Engineer: An arginine on a loop of the target, the Co2+/Mg2+ efflux protein ApaG from Flavobacteriia, forms a salt bridge with our starting nanobody.

The target sequence is MTRKTINNIKISVKTNFRDDVSDVNHGSYLYNYRIVIQNLGINEIQLLRRYWKIEHLNHGASIVSGEGVVGEQPILQQNEVFAYMSGCQMIAPIGRMSGYYTFKDLVTGEVFPVEIPAFQLVYPAIMN

The nanobody starts as QVQLQESGGGLVQPGGSLRLSCSASGSILSILRAGWYRQALGKQRELVANIGSFDNTSYIDSVKGRFTISRDNAKNMVYLQMNSLKPEDTAVYFCNAVLLAYGELDDIAKYWGQGTQVTVSS

Here is the predicted structure of the unmutated complex.
């Protein structure tokens, strides 16, 4: 579990290797990642966009960006939690995801980035 | 409910071309991996080509340079362009996809189509 709080927004990340849908013999390593976002501030906020940098050890990096997460732009009141699960394919047995969300403070109109805590995606069989 | 449906198979002469299509229907958030497998009579199903979420592709050696996998995410379609077909390419071709679907607990699952016959005969 990796977590970080910036601008009173807490972001927690858990990852899970999906052996049932991976095909490691053909370089396909699939993971879920579960994100929990909590608004610890007093103002209502809305998640607008995501930006991901996805690094594949010895295979370069990719950028994924777009509006919302899992088809939503959730609005969070004070102390409200939004959780979602998504997935990615790695083409190497070791990788890393990092990035940020763009939020809007719906009271002030300010738009600001919140860093997503970086996390590694490691194929379990190489861990030892 | 997510379903995969192949089309575009048929009878073709050696040296000919076919384009297979795989349509994914249902509540789909993303295609994380898609591929084409084939099964010749009396043989085990084998991978032919894969395409990942960043359009990274791989092919078995026997089809490299002749087959091209591609996709259209806006239409939830996966394609296999098969050129310079040989009798040994005769098989039932199956679409396989690993999808993130919503309304099913937003989870990852693997799906198979029913297959489409490709016959290359002299």
């Amino acid at each position: 579990m990796t977590r970080k709080t910036i601008n009173n927004i807490k972001i927690s990340v858990k990852t899970n290797f999906r052996d049932d849908v991976s095909d490691v013999n053909h370089g396909s390593y699939l993971y879920n990642y579960r994100i929990v976002i909590q608004n610890l501030g007093i103002n209502e906020i809305q998640l607008l966009r995501r930006y991901w940098k996805i690094e594949h050890l010895n295979h370069g990096a990719s950028i994924v960006s777009g509006e919302g997460v899992v088809g939503e732009q959730p609005i969070l009141q004070q102390n409200e939690v939004f959780a979602y699960m998504s997935g990615c394919q790695m083409i190497a047995p070791i990788g890393r995801m990092s990035g940020y969300y763009t939020f809007k403070d719906l009271v002030t109109g300010e738009v600001f980035p919140v860093e997503i805590p970086a996390f590694q995606l490691v194929y379990p069989a190489i861990m030892n | 409910q997510v379903q995969l449906q192949e089309s575009g198979g048929g009878l073709v002469q050696p040296g000919g071309s076919l384009r297979l299509s795989c349509s994914a229907s249902g509540s789909i958030l993303s295609i994380l991996r898609a591929g084409w497998y084939r099964q010749a009579l009396g043989k085990q199903r084998e991978l032919v080509a894969n395409i990942g979420s960043f359009d990274n592709t791989s092919y078995i050696d026997s089809v490299k340079g002749r087959f091209t996998i591609s996709r259209d995410n806006a239409k939830n379609m996966v394609y296999l362009q098969m050129n310079s077909l040989k009798p040994e390419d005769t098989a039932v071709y199956f679409c396989n996809a690993v999808l993130l679907a919503y309304g099913e607990l937003d989870d990852i699952a693997k799906y198979w189509g029913q297959g489409t016959q490709v016959t290359v005969s002299s």

What surrounds that arginine?

Analyst: It is the target's Arg18, at a site of strands and loops that all three CDRs reach. Numbering is sequential along each chain, with no antibody scheme. All structures and outcomes here are computed predictions, and real binding may differ.

Engineer: The first candidate is L29Y+L32N in CDR1, where Leu29 rests on target Val70 and Leu32 on target Gly87. How does it compare with the start, our reference?

Analyst: The modelled interface deteriorates sharply, and no reliable pose emerges. Extra bulk at 29 or lost hydrophobic packing at 32 could be responsible.

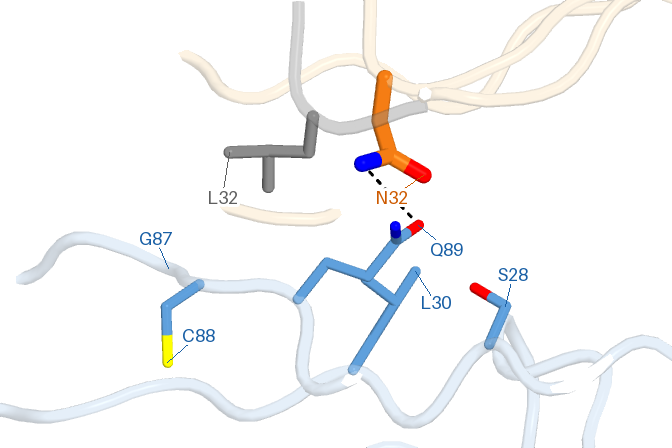
L32N near target Leu30, Gly87 and Gln89, with the old side chain gray, the new one orange and target residues blue. Each close-up shows one of several predicted models, with close polar atoms joined by dashes; the text goes by what most predictions agree on, which may be fewer bonds.

Engineer: In CDR2, Phe54 lies against target Ile54, His56, Ser62 and Val64. What does F54H do?

Analyst: The predicted effect is neutral, so the reference stays. Histidine keeps only the Ser62 contact, while binder Arg33 gains packing on target Gln89. The phenyl ring appears dispensable.

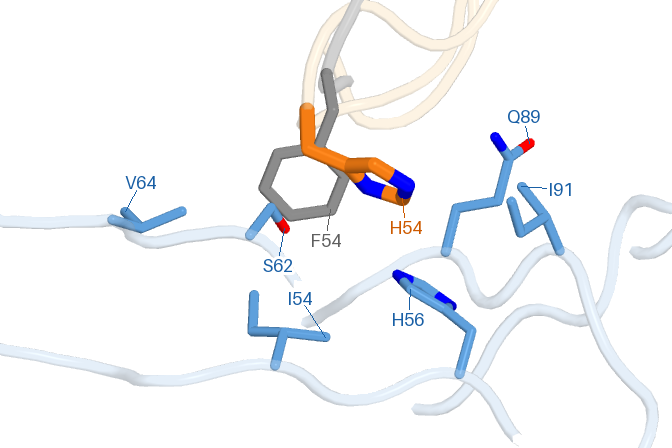
F54H with target Ile54, His56, Ser62 and Val64.

Engineer: And V98M? Val98 in CDR3 sits against target Val21 and Leu30.

Analyst: The predicted effect is strongly negative, with no dependable placement of the nanobody. Methionine is hydrophobic too, so the spot may need valine's short, branched shape.

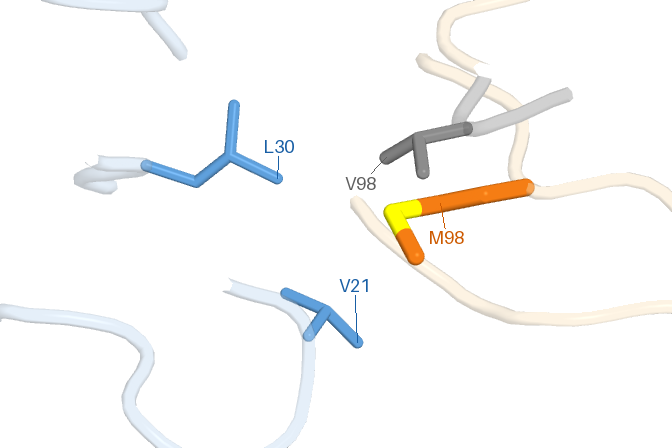
V98M beside target Val21 and Leu30.

Engineer: What about G52L+E104P? Gly52 in CDR2 only grazes target Gln89, and Glu104 in CDR3 has no lasting contact.

Analyst: The modelled interface improves, and this becomes the reference. Leu52 packs on target Gln89 and Ile91, and binder Ser53 now hydrogen-bonds to Gln89 and its backbone. Binder Phe54 trades target Ile54 for Ala61, and binder Ile108 loses target Val21. Leucine plausibly fills space that glycine leaves empty, though Pro104, without steady contact, could help by stiffening its loop.

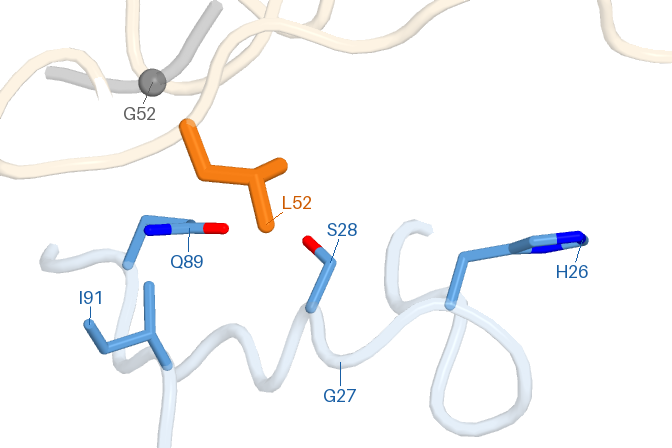
G52L near target Ser28, Gln89 and Ile91.

Engineer: Next is S53R+D107E. Ser53 has those bonds to target Gln89, and Asp107 in CDR3 just brushes target Met85 in this reference.

Analyst: A large deterioration follows, and the modelled pose is uncertain. Arginine may be too long to reproduce serine's close hydrogen bonds. Glutamate keeps the charge at 107 but adds length, and could also contribute.

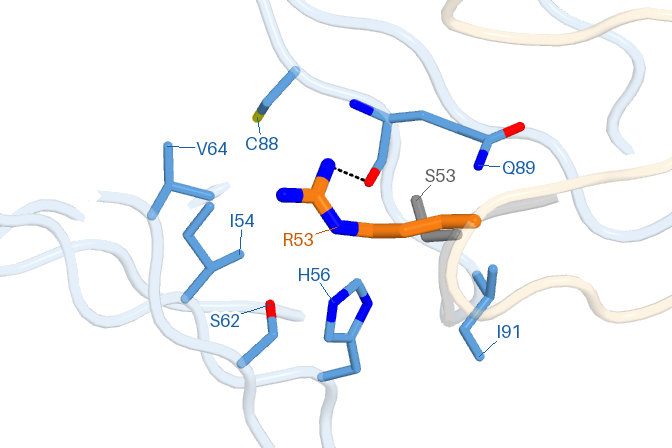
S53R with target His56, Gln89 and Ile91.

Engineer: Suppose we take L52S+S53F, changing both the leucine on target Gln89 and Ile91 and the serine bonded to Gln89?

Analyst: The predicted effect is heavily negative, leaving no trustworthy pose. Serine offers little hydrophobic surface at 52, and phenylalanine has no hydroxyl at 53, so both ways of holding Gln89 probably suffer.

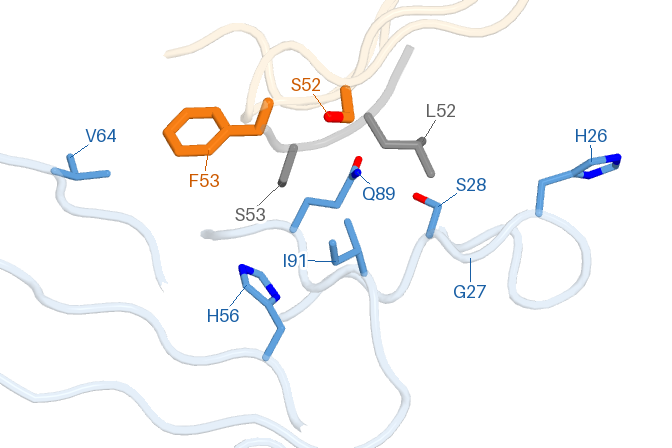
L52S+S53F around target Gln89 and Ile91.

Engineer: How does R33N+D107I fare? Arg33 in CDR1 hydrogen-bonds to the backbone of target Val21 and both bonds to and packs on target Ser28. Asp107 still skims target Met85.

Analyst: The modelled interface deteriorates badly, without a settled pose. Asparagine likely lacks arginine's reach to that target loop, but the simultaneous loss of charge at 107 prevents assigning blame.

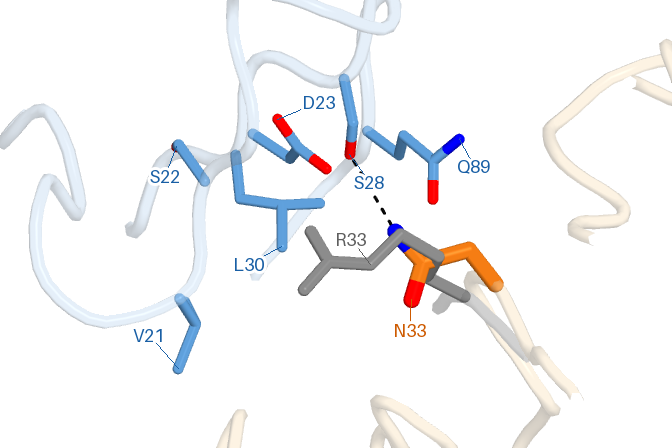
R33N near target Val21, Asp23 and Ser28.

Engineer: Back at Val98, which covers target Val21 and Leu30, what happens with V98P?

Analyst: The predicted effect is very negative, and the binder has no convincing placement. Proline is compact, but it restricts the backbone and removes an amide hydrogen. Together with methionine, it suggests that hydrophobicity alone is insufficient here.

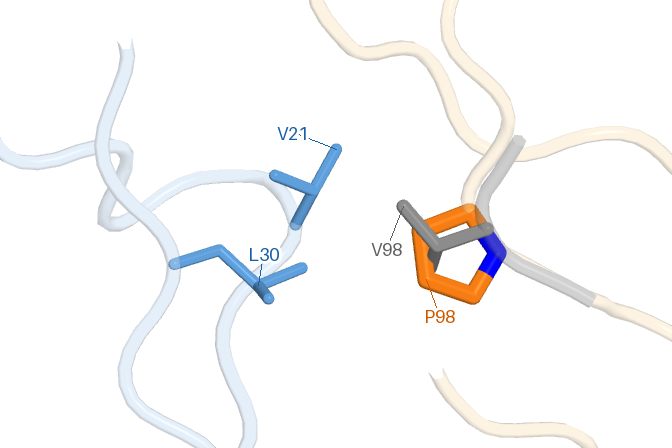
V98P beside target Val21 and Leu30.

Engineer: Consider F54L+L105N. Phe54 now touches target His56, Ala61, Ser62 and Ile91, while Leu105 in CDR3 makes no stable contact.

Analyst: The modelled interface improves greatly, giving a new reference. Leu54 keeps those partners and adds target Gly60. Binder Ile108 regains target Val21 but loses Asn32. A branched side chain may fit this surface better than either ring. Asn105 has no steady partner, though removing a possibly exposed leucine could share the credit.

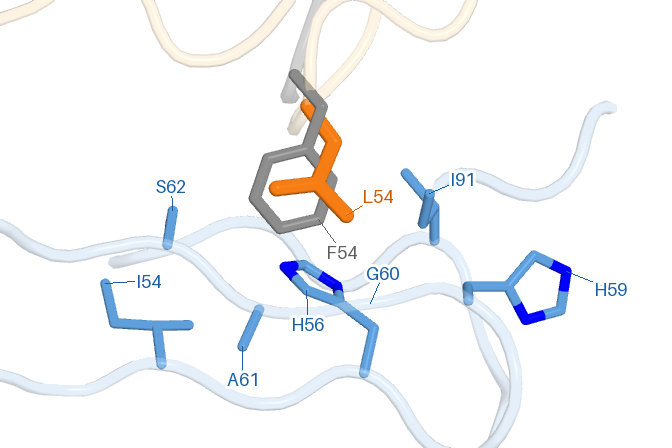
F54L with target His56, Gly60, Ala61, Ser62 and Ile91.

Engineer: What of S53Y+K110R? Ser53 still bonds to target Gln89, and Lys110 in CDR3 lightly touches target Asp20 and Val21.

Analyst: The predicted effect is strongly negative. Tyr53 leans on target Ile91 and gives up the Gln89 bonds, while Arg110 remains marginal. Binder Leu52 loses target Gln89 and Ile91, and framework Leu47 loses target His26. New CDR3 contacts with target Leu30, Asn32 and Gly87 do not compensate. The bulky ring probably displaces CDR2, consistent with the other large residues tried at 53.

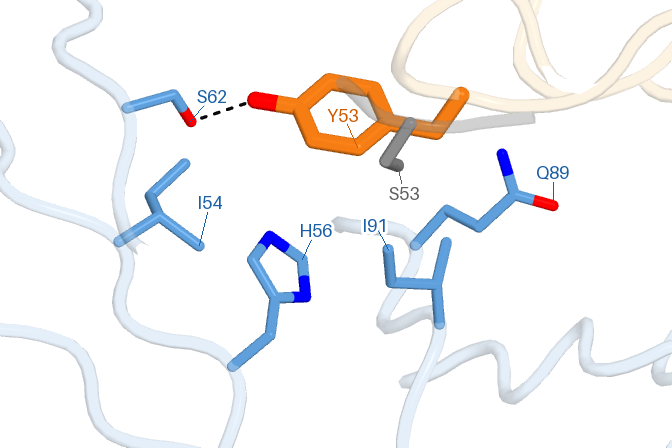
S53Y near target His56, Gln89 and Ile91.

Engineer: Now L32G+L52S. Leu32 packs on target Leu30 and Gly87, with a backbone hydrogen bond to target Gln89. Leu52 covers target Gln89 and Ile91.

Analyst: The modelled interface deteriorates severely, and the pose becomes unreliable. Shrinking both leucines presumably removes the packing around Gln89, although their separate costs are unknown.

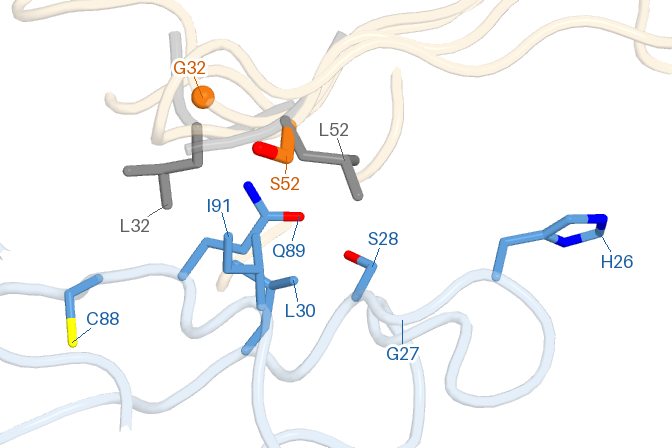
L32G+L52S laid onto the earlier design's pose, near target Leu30, Gln89 and Ile91.

Engineer: Asp106 in CDR3 makes only glancing contact with target Val70 and Met85. What comes of D106N?

Analyst: The predicted effect is positive, and the swap is carried into the reference. Asn106 packs on Met85 and hydrogen-bonds to its backbone. A neutral amide can donate a hydrogen bond, which charged aspartate cannot, and likely sits more comfortably against a hydrophobic neighbour.

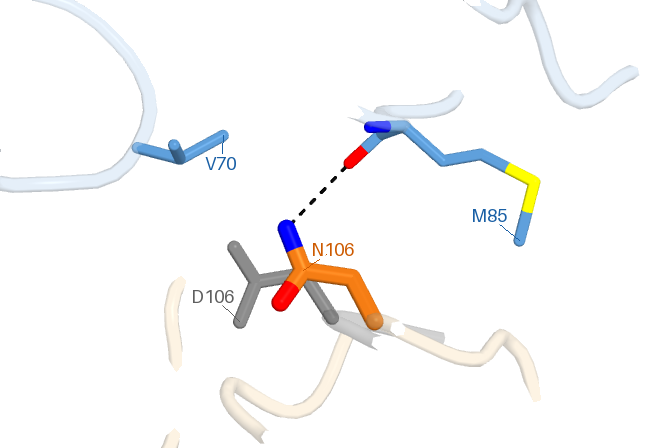
D106N beside target Val70 and Met85.

Engineer: And L52E+D107G? Leu52 rests on target Gln89 and Ile91, and in this reference Asp107 forms the salt bridge with target Arg18.

Analyst: There is a steep deterioration in the modelled interface. Glu52 only skims target His26, Ser28 and Gln89, and Gly107 has no steady partner. Binder Leu32, Leu47 and Leu54 lose target Gly87, His26 and Gly60, respectively. Placing a charge by Ile91 and removing the salt bridge are both plausible causes.

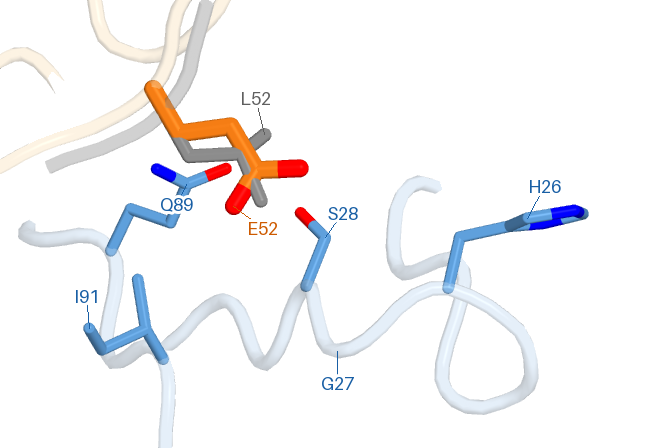
L52E near target His26, Ser28, Gln89 and Ile91.

Engineer: How about L32F+R33N? Leu32 contacts target Leu30, Gly87 and Gln89, and Arg33 holds target Val21 and Ser28.

Analyst: The predicted effect is negative. Phe32 packs on Leu30, Gly87, Cys88 and Gln89 but loses the backbone bond, and Asn33 bonds to Gln89 instead of the loop. Binder Leu52 gains target Gly27, and binder Ser53 rearranges its Gln89 bonding. Binder Val98 loses target Val21, and Leu54 loses target Ser62. Added packing apparently cannot offset the weaker hold around Val21.

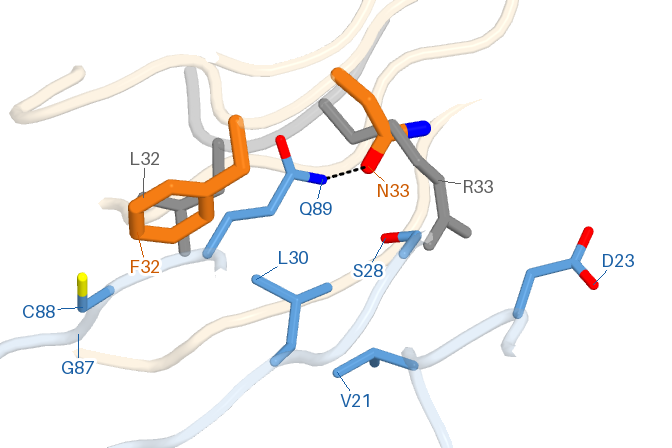
L32F+R33N with target Val21, Ser28, Leu30, Gly87 and Gln89.

Engineer: Tyr102 in CDR3 hydrogen-bonds to target Glu72. What does Y102V change?

Analyst: The modelled interface holds about level, so the reference stands. Val102 makes no lasting contact. The lost bond seems to be worth little, perhaps because water can replace it.

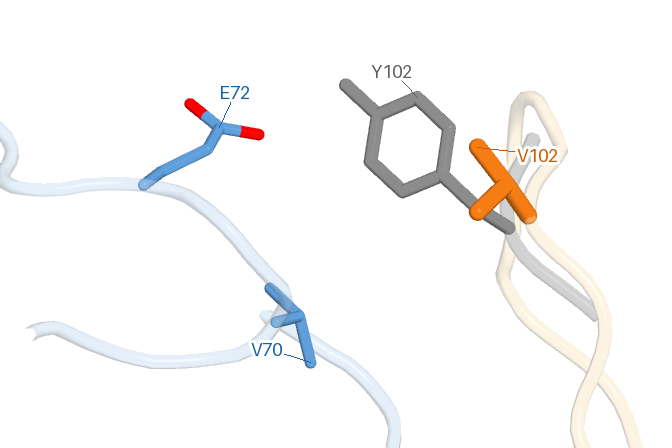
Y102V near target Val70 and Glu72.

Engineer: Which design comes out best overall?

Analyst: The one carrying G52L+F54L+E104P+L105N+D106N. Its modelled interface is confident and greatly improved over the start.

Its sequence is QVQLQESGGGLVQPGGSLRLSCSASGSILSILRAGWYRQALGKQRELVANILSLDNTSYIDSVKGRFTISRDNAKNMVYLQMNSLKPEDTAVYFCNAVLLAYGPNNDIAKYWGQGTQVTVSS

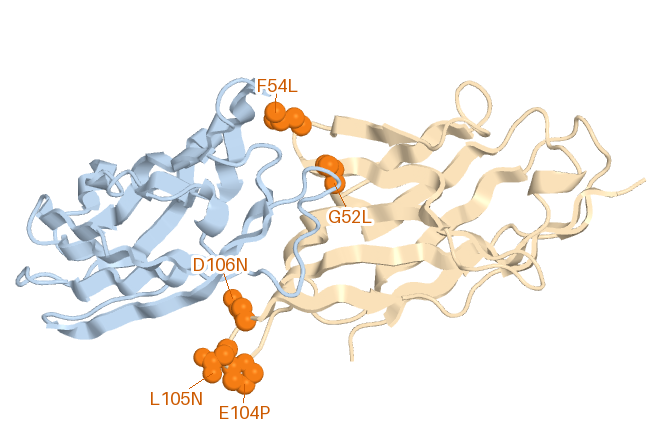
The final complex, with the target pale blue, the binder pale orange and side chains that differ from the start as orange spheres.

Engineer: So what does this target want from a binder?

Analyst: The predictions favor leucines at binder positions 32 and 52, packing around target Gly87, Gln89 and Ile91, and a small hydrogen-bonding serine at 53 for Gln89. Leucine at 54 suits the surface around target His56 and Ser62. Target Val21 and Leu30 favor valine at 98, with a long arginine at 33 reaching the Val21 backbone and Ser28. A neutral amide at 106 suits target Met85, and aspartate at 107 pairs with target Arg18. Position 102 looks tolerant.

The predictions argue against bulk at 53, serine or glutamate at 52, methionine or proline at 98, and shortening Arg33. Single swaps support the preferences at 98 and 106, while those drawn from paired swaps remain less certain.